# Mutating a minibinder against a bacterial DUF2004 protein

Our target is a bacterial DUF2004 domain-containing protein.

Target sequence: MNLKSNNYPTIEYEKGEEIFLSPEEINSSFYFDVEEELTSNDEAMAIVASMIDEVDTLVEAAKDFLKNTLSNEENEYYGTVAYFMEFHRDEMDADTVLELFPSSNVDTITFIEMVDFLKMIRFGSLIDNKTNQQAFIMDLSFNPELTDELMVIYFNLEKQVFYVTHES

Starting binder: MRELKLEVVKYKKELAKAGIHPTKVYIAAMSVAKLVRAKGREGKFDDPENIRRAAKRAVEILIERRKELLSEALEEIKREIEEEFKAQ

Backbone model:
Amino acid sequence: MNLKSNNYPTIEYEKGEEIFLSPEEINSSFYFDVEEELTSNDEAMAIVASMIDEVDTLVEAAKDFLKNTLSNEENEYYGTVAYFMEFHRDEMDADTVLELFPSSNVDTITFIEMVDFLKMIRFGSLIDNKTNQQAFIMDLSFNPELTDELMVIYFNLEKQVFYVTHES
Amino acid sequence: MRELKLEVVKYKKELAKAGIHPTKVYIAAMSVAKLVRAKGREGKFDDPENIRRAAKRAVEILIERRKELLSEALEEIKREIEEEFKAQ
Repeated sequence: MNLKSNNYPTIEYEKGEEIFLSPEEINSSFYFDVEEELTSNDEAMAIVASMIDEVDTLVEAAKDFLKNTLSNEENEYYGTVAYFMEFHRDEMDADTVLELFPSSNVDTITFIEMVDFLKMIRFGSLIDNKTNQQAFIMDLSFNPELTDELMVIYFNLEKQVFYVTHES
Repeated sequence: MRELKLEVVKYKKELAKAGIHPTKVYIAAMSVAKLVRAKGREGKFDDPENIRRAAKRAVEILIERRKELLSEALEEIKREIEEEFKAQ
């Protein structure tokens, strides 16, 4: 079957089998995955097609969410997001930091400014275990060749961020 | 290529129980698939049993080295697969 996507119409899948596609396979910058329970459901896959067509907008929304989180120390995700930024700016060795943030202002770069260096390396859909509802997951990395640390963003079907976590 | 990457992904849930995030599994699956593709023209790496063994060995190394950089685990996977199958 083909995904009914305007931007990714050549993506093929079999119902009841997970989707796992590399950037090379879909001519993208990110891995794409969908759980097998969702691929059995035509309505869920129509939502997948709609969301991946808007993935660039979702990346912008994730970055805005992270910047807003970093602007408010009372935000429930502040500690998680701030530590992720601290790790990459202040805890990694100096040569790696310069390679991650090659601009001339690395000594003064703020956590909010660092958000603009994040790249999406994975986008997917799963069933959220807590709600038993379809959700979307996005992995952001500064550079997957230099760091294993990921900022992981969950979206509901209304394109709203509802959970953020740090995976190492 | 598709069949090769899927052999590693079959272990995704076992790897998750060991604390290995799916994106790392996907990166490793593609690294194994590219290695096996590069060796397949010499005959031994395109045998389905060799593919399954390579995938299983990659999974074992990912679990063993789960606290280390993924790049270091991938270099170990590459080295062991190349050496193990050269001996055959």

Every structure and effect on binding here is a model's prediction, presumably a reasonable guess, but not a measurement.

## Valine 9 to isoleucine, lysine 13 to arginine, isoleucine 27 to arginine

We begin with three binder positions. Val9 rests on target Phe20, Lys13 grazes target Glu36, and Ile27 lies against target Tyr31.

This mutant is much less likely to bind, by the model, so the starting design remains our incumbent. Ile9 keeps its predecessor's contact and Arg13 has no steady partner. Arg27 still touches the target's Tyr31, hydrogen-bonds to its Pro144 backbone and pairs with its Glu145. These appealing contacts do not explain the loss.

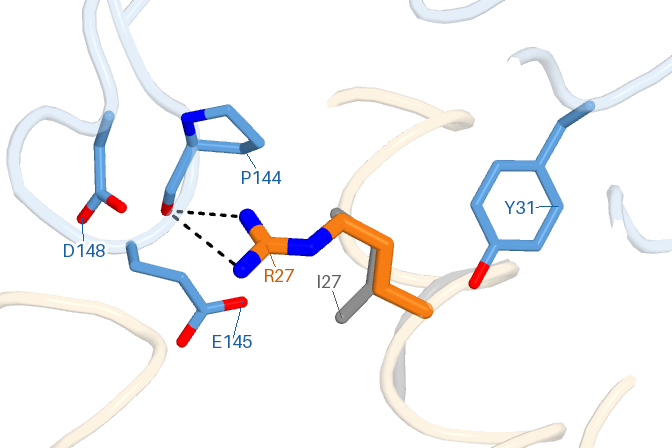
Isoleucine 27 to arginine, with the old side chain gray, the new one orange, and target Tyr31, Pro144 and Glu145 blue. These views use one predicted model apiece and draw its polar contacts as dashes; the text goes by what most predictions agree on, which may be fewer bonds.

## Valine 59 to alanine, leucine 69 to lysine

Val59, in the binder's fourth helix, makes no lasting target contact, while Leu69, in a loop, just brushes target Asp148.

The pair is predicted to boost binding, and we carry both forward. Ala59 stays off the target and Lys69 still only brushes the aspartate. A positive charge may suit this acidic target, but the contacts leave the gain unexplained.

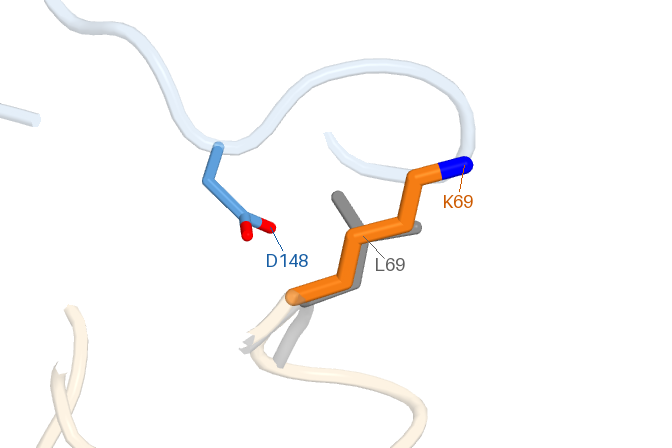
Leucine 69 to lysine, beside target Asp148.

## Tyrosine 26 to phenylalanine

Tyr26, in the binder's second helix, nestles against the target's Phe20, Tyr31 and Asp33, hydrogen-bonding to the last.

Removing its hydroxyl is expected to reduce affinity sharply. Phe26 keeps those neighbors and adds target Arg122, but the hydrogen bond goes. Binder Lys24 and Met30 also lose their packing against target Asp148 and Phe20, respectively. Any of these losses might matter in this background.

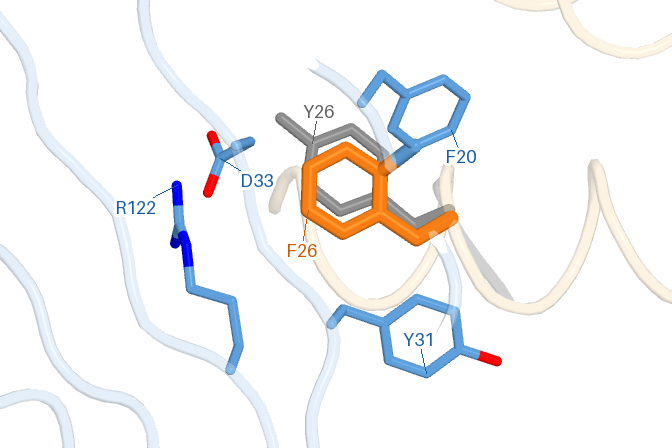
Tyrosine 26 to phenylalanine, among target Phe20, Tyr31, Asp33 and Arg122.

## Lysine 5 to glutamine, tyrosine 26 to phenylalanine, phenylalanine 85 to tyrosine

In the binder's first helix, Lys5 touches target Phe20 and forms a salt bridge with target Glu25. Tyr26 has its bond to target Asp33, and binder Phe85 has no steady target contact.

The predicted effect is strongly negative. Gln5 merely skims target Ser22, Phe26 packs as in the previous mutant, and Tyr85 stays uninvolved. Losing both polar links may hurt, though we cannot apportion the blame.

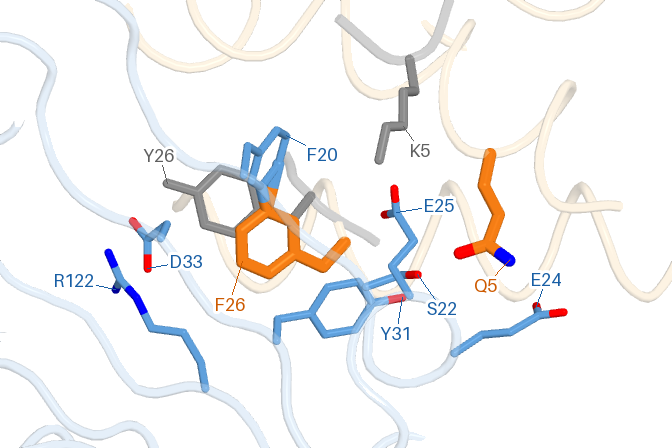
Tyrosine 26 to phenylalanine and lysine 5 to glutamine, with target Phe20, Ser22, Glu25 and Asp33.

## Histidine 21 to glutamine

From a binder loop, His21 hydrogen-bonds to the target's Arg122 and Asp139 and leans on its Val152 and Glu167.

Glutamine is predicted to diminish binding greatly. The model cannot place this mutant with confidence, so we have no new contacts to read. Perhaps a flexible amide cannot reproduce the ring's combination of shape and hydrogen bonding.

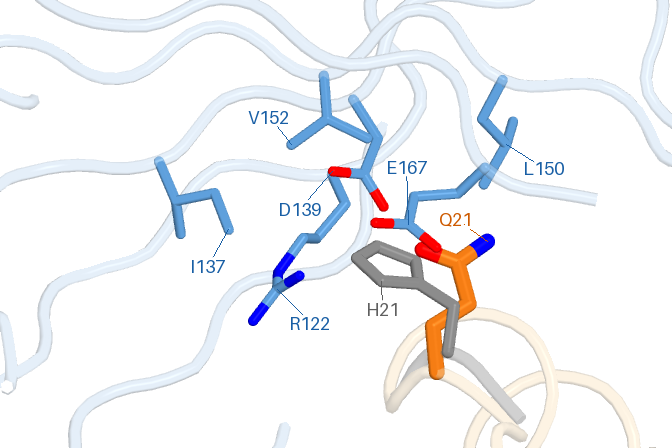
Histidine 21 to glutamine, with target Arg122, Asp139, Val152 and Glu167.

## Tyrosine 26 to phenylalanine, arginine 41 to leucine, glutamate 68 to glutamine

The incumbent's Tyr26 still bonds to target Asp33. Its Arg41, in the third helix, has no regular target partner, and its loop residue Glu68 grazes target Asp148.

Together these mutations are expected to enhance affinity, and all three enter the incumbent. Phe26 sits against the target's Phe20, Tyr31, Asp33 and Arg122, while neither Leu41 nor Gln68 holds a contact. Binder Lys12 gains a salt bridge to target Asp33, possibly compensating for the hydroxyl, and removing a negative charge near target Asp148 may help. Since phenylalanine alone fares badly, its companions evidently matter.

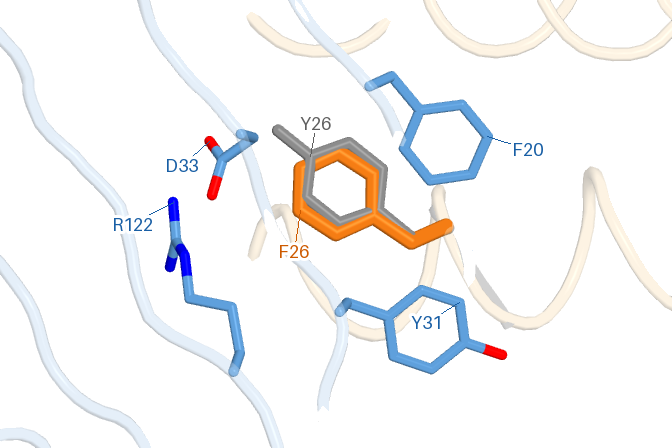
Tyrosine 26 to phenylalanine in this mutant, against target Phe20, Tyr31, Asp33 and Arg122.

## Threonine 23 to aspartate

Thr23, in the binder's second helix, touches the target's Ile121 and Leu150 and hydrogen-bonds to its Asp139.

By the model, the mutant is far less likely to bind. No reliable arrangement of the complex emerges. Threonine offers both a methyl and a hydroxyl, whereas aspartate probably forces a negative charge between hydrophobic side chains and another carboxylate.

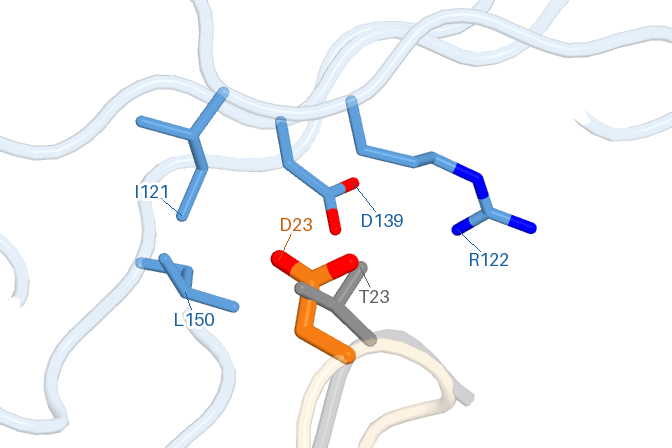
Threonine 23 to aspartate, overlaid on the incumbent's pose, with target Ile121, Asp139 and Leu150.

## Lysine 12 to asparagine, isoleucine 27 to phenylalanine, glutamine 68 to lysine

On the binder, Lys12 bridges to target Glu18 and Asp33, Ile27 meets target Tyr31, and Gln68 has no steady partner.

We get a large negative predicted effect. Asn12 now touches target Phe20, Phe27 shifts to target Ile121 and Pro144, and Lys68 remains unengaged. The salt bridges at position 12 vanish, as do those from binder Arg2 and Lys5 to target Glu25. The new contacts apparently fail to repay that cost.

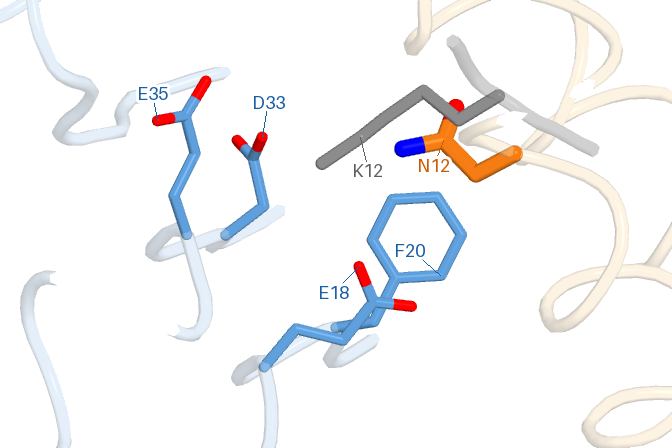
Lysine 12 to asparagine, near target Glu18, Phe20 and Asp33.

## Lysine 10 to glycine, lysine 12 to valine, isoleucine 27 to asparagine

Binder Lys10 only just reaches target Glu18. Again, Lys12 pairs with target Glu18 and Asp33, and Ile27 rests on target Tyr31.

This combination is expected to reduce affinity severely, and the binder's placement becomes uncertain. Plausible causes include lost salt bridges, lost hydrophobic packing, and a first helix weakened by glycine.

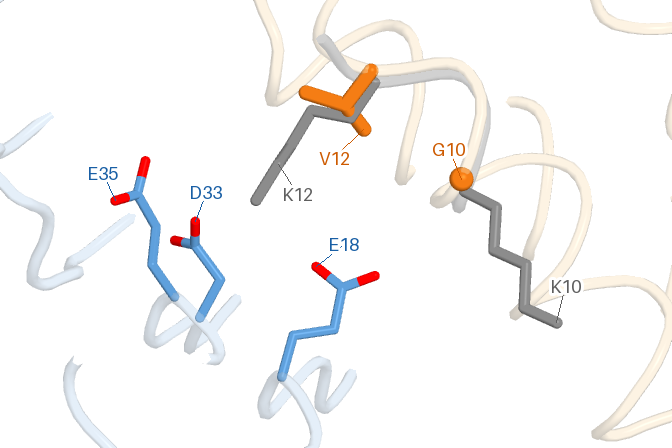
Lysine 12 to valine and lysine 10 to glycine, overlaid on the incumbent's pose, with target Glu18, Asp33 and Glu35.

## Histidine 21 to aspartate, phenylalanine 26 to tryptophan, lysine 69 to arginine

Here binder His21 bonds to target Arg122 and Asp139, Phe26 occupies the patch around target Phe20 and Tyr31, and Lys69 skims target Asp148.

These mutations are predicted to diminish binding substantially, leaving no trustworthy pose. Aspartate may be repelled by target Asp139 and Glu167, and tryptophan may be too bulky, but neither is tested alone.

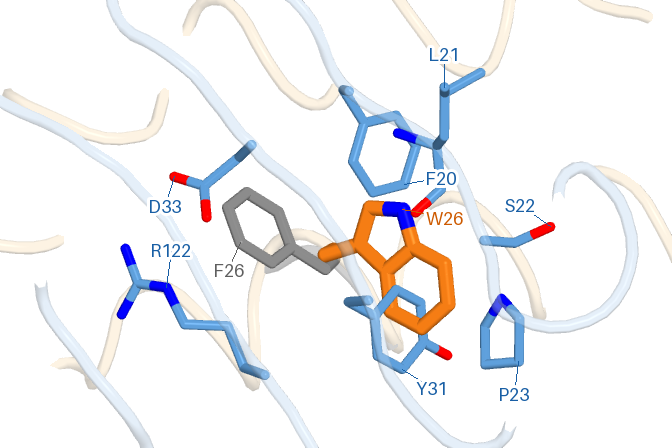
Phenylalanine 26 to tryptophan, overlaid on the incumbent's pose, with target Phe20, Tyr31, Asp33 and Arg122.

## Lysine 5 to glutamate, alanine 54 to valine

Binder Lys5 pairs with target Glu25, while Ala54, in the fourth helix, makes no stable target contact.

The mutant is less likely to bind, by the model. Val54 stays out of the interface, and Glu5 puts a negative charge close to target Glu25. Turning attraction into repulsion is the likeliest explanation.

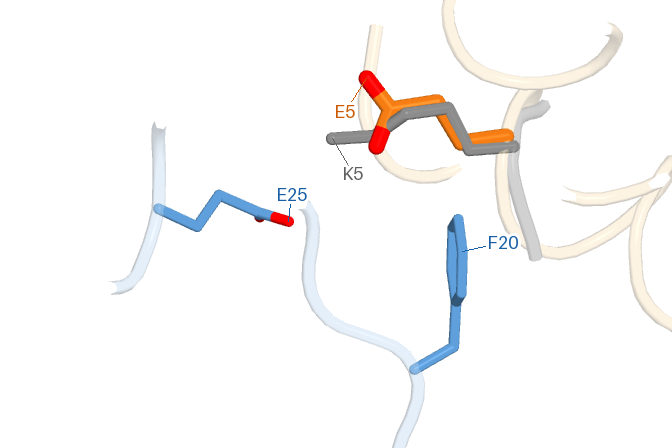
Lysine 5 to glutamate, beside target Phe20 and Glu25.

## Methionine 30 to aspartate

Met30, farther along the binder's second helix, lies against the target's Ser22 and Tyr31.

The predicted effect is positive, and Asp30 joins the incumbent. It hydrogen-bonds to both residues while still touching the tyrosine, and binder Lys5 gains a bond to target Ser22. These bonds seem to outweigh the like charge of nearby target Glu24.

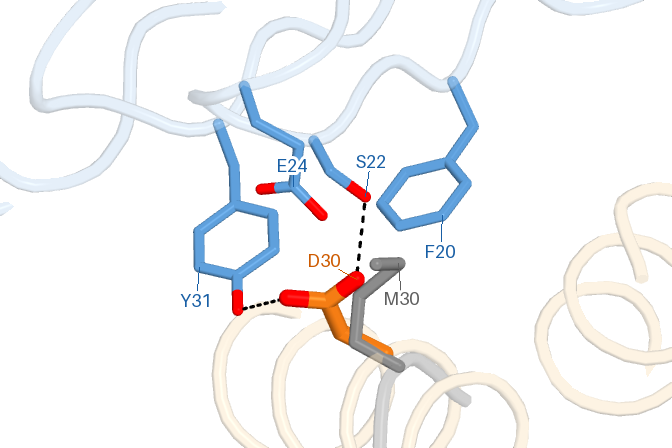
Methionine 30 to aspartate, with target Ser22, Glu24 and Tyr31.

## Lysine 5 to arginine, phenylalanine 26 to methionine, aspartate 30 to arginine

Binder Lys5 now contacts the target's Phe20, Ser22 and Glu25. Phe26 sits by target Phe20 and Tyr31, and Asp30 bonds to target Ser22 and Tyr31.

Replacing all three is expected to reduce affinity considerably. Arg5 retains only its salt bridge, Met26 keeps the ring's neighbors, and Arg30 bonds to target Tyr31 and pairs with target Glu24. The hydrogen bonds to target Ser22 are gone, however, and their loss or that of the aromatic ring could be responsible.

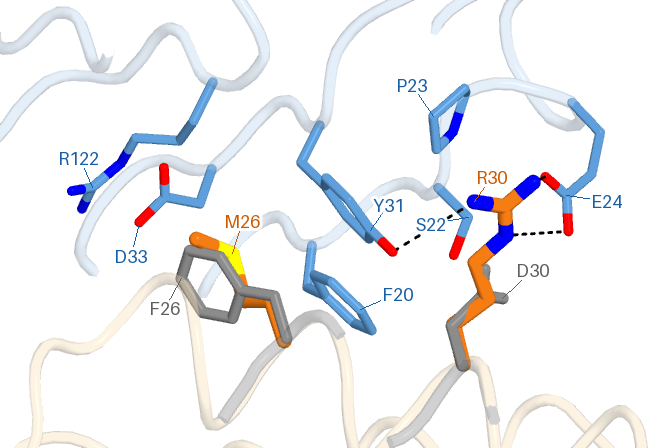
Phenylalanine 26 to methionine and aspartate 30 to arginine, with target Phe20, Ser22, Glu24 and Tyr31.

## Phenylalanine 26 to tyrosine

Now we restore the hydroxyl to binder Phe26, which touches the target's Phe20, Tyr31, Asp33 and Arg122.

The predicted effect is about neutral, so phenylalanine stays. Tyr26 regains the bond to target Asp33 but gives up target Arg122, and binder Leu6 and Lys13 lose contacts. Set beside the earlier single mutation, this suggests that the hydroxyl's worth depends on the surrounding sequence.

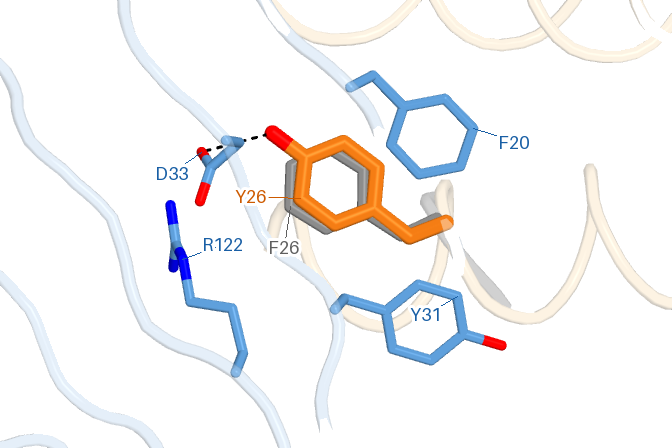
Phenylalanine 26 to tyrosine, among target Phe20, Tyr31, Asp33 and Arg122.

## Histidine 21 to serine, lysine 34 to arginine, leucine 70 to valine

Binder His21 bonds to the target's Asp139 and touches its Val152 and Glu167. Lys34 grazes target Glu24, and the Leu70 backbone bonds to target Asp148.

The set is predicted to diminish binding. Arg34 gains a salt bridge to target Glu24, and Val70 keeps the backbone bond, but Ser21 engages only target Glu167. Losing the histidine's other contacts probably outweighs the gains.

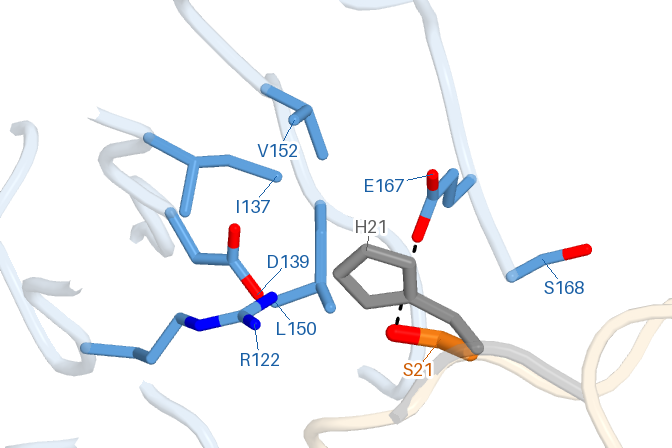
Histidine 21 to serine, with target Asp139, Val152 and Glu167.

## Histidine 21 to threonine

This mutant changes only binder His21, with its contacts to the target's Asp139, Val152 and Glu167.

Threonine makes the design less likely to bind, by the model. It touches just target Glu167, which suggests that a short side chain cannot span this site.

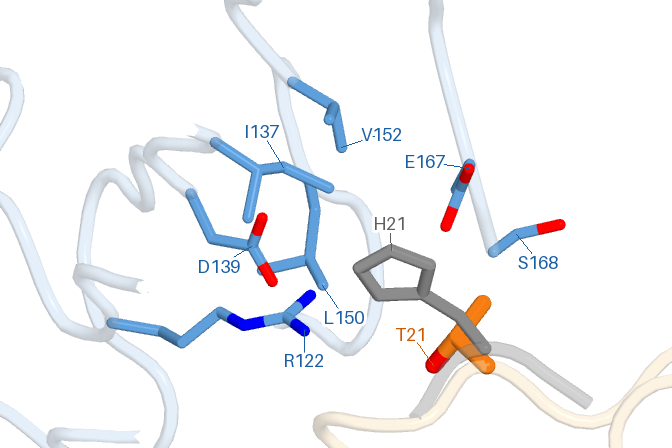
Histidine 21 to threonine, with target Asp139, Val152 and Glu167.

## What this target wants from a binder

Our best design carries tyrosine 26 to phenylalanine, methionine 30 to aspartate, arginine 41 to leucine, valine 59 to alanine, glutamate 68 to glutamine and leucine 69 to lysine. By the model, it is far more likely to bind than the start, and its interface is predicted with confidence.

Final binder: MRELKLEVVKYKKELAKAGIHPTKVFIAADSVAKLVRAKGLEGKFDDPENIRRAAKRAAEILIERRKQKLSEALEEIKREIEEEFKAQ

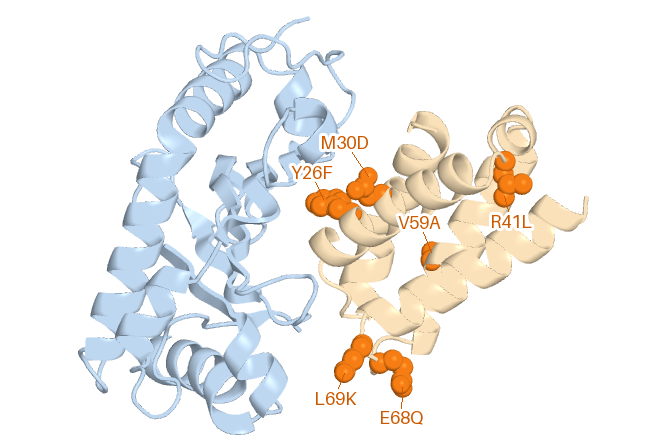
The final complex, with the target pale blue, the binder pale orange, and side chains that differ from the start as orange spheres.

The predictions favor histidine at binder position 21 and threonine at 23, which both hydrogen-bond to target Asp139 while touching hydrophobic neighbors. Position 26 suits phenylalanine or tyrosine against target Phe20 and Tyr31. Beside it, they favor isoleucine at 27, though replacements appear only in combinations, and aspartate at 30, bonding to target Ser22 and Tyr31.

In the favored first helix, Leu6 and Val9 cover target Phe20, while Arg2, Lys5, Lys12 and Lys13 pair with target glutamates. Elsewhere, binder Lys24 bonds to the backbone of target Ser168, and the binder's Leu70 backbone to target Asp148.

The predictions argue against replacing His21, putting an acid at 23, or stripping positive charge from the first helix. They also caution against chasing salt bridges: mutants that gain one through arginine at 27, 30 or 34 all have weaker predicted binding, although each carries other mutations too.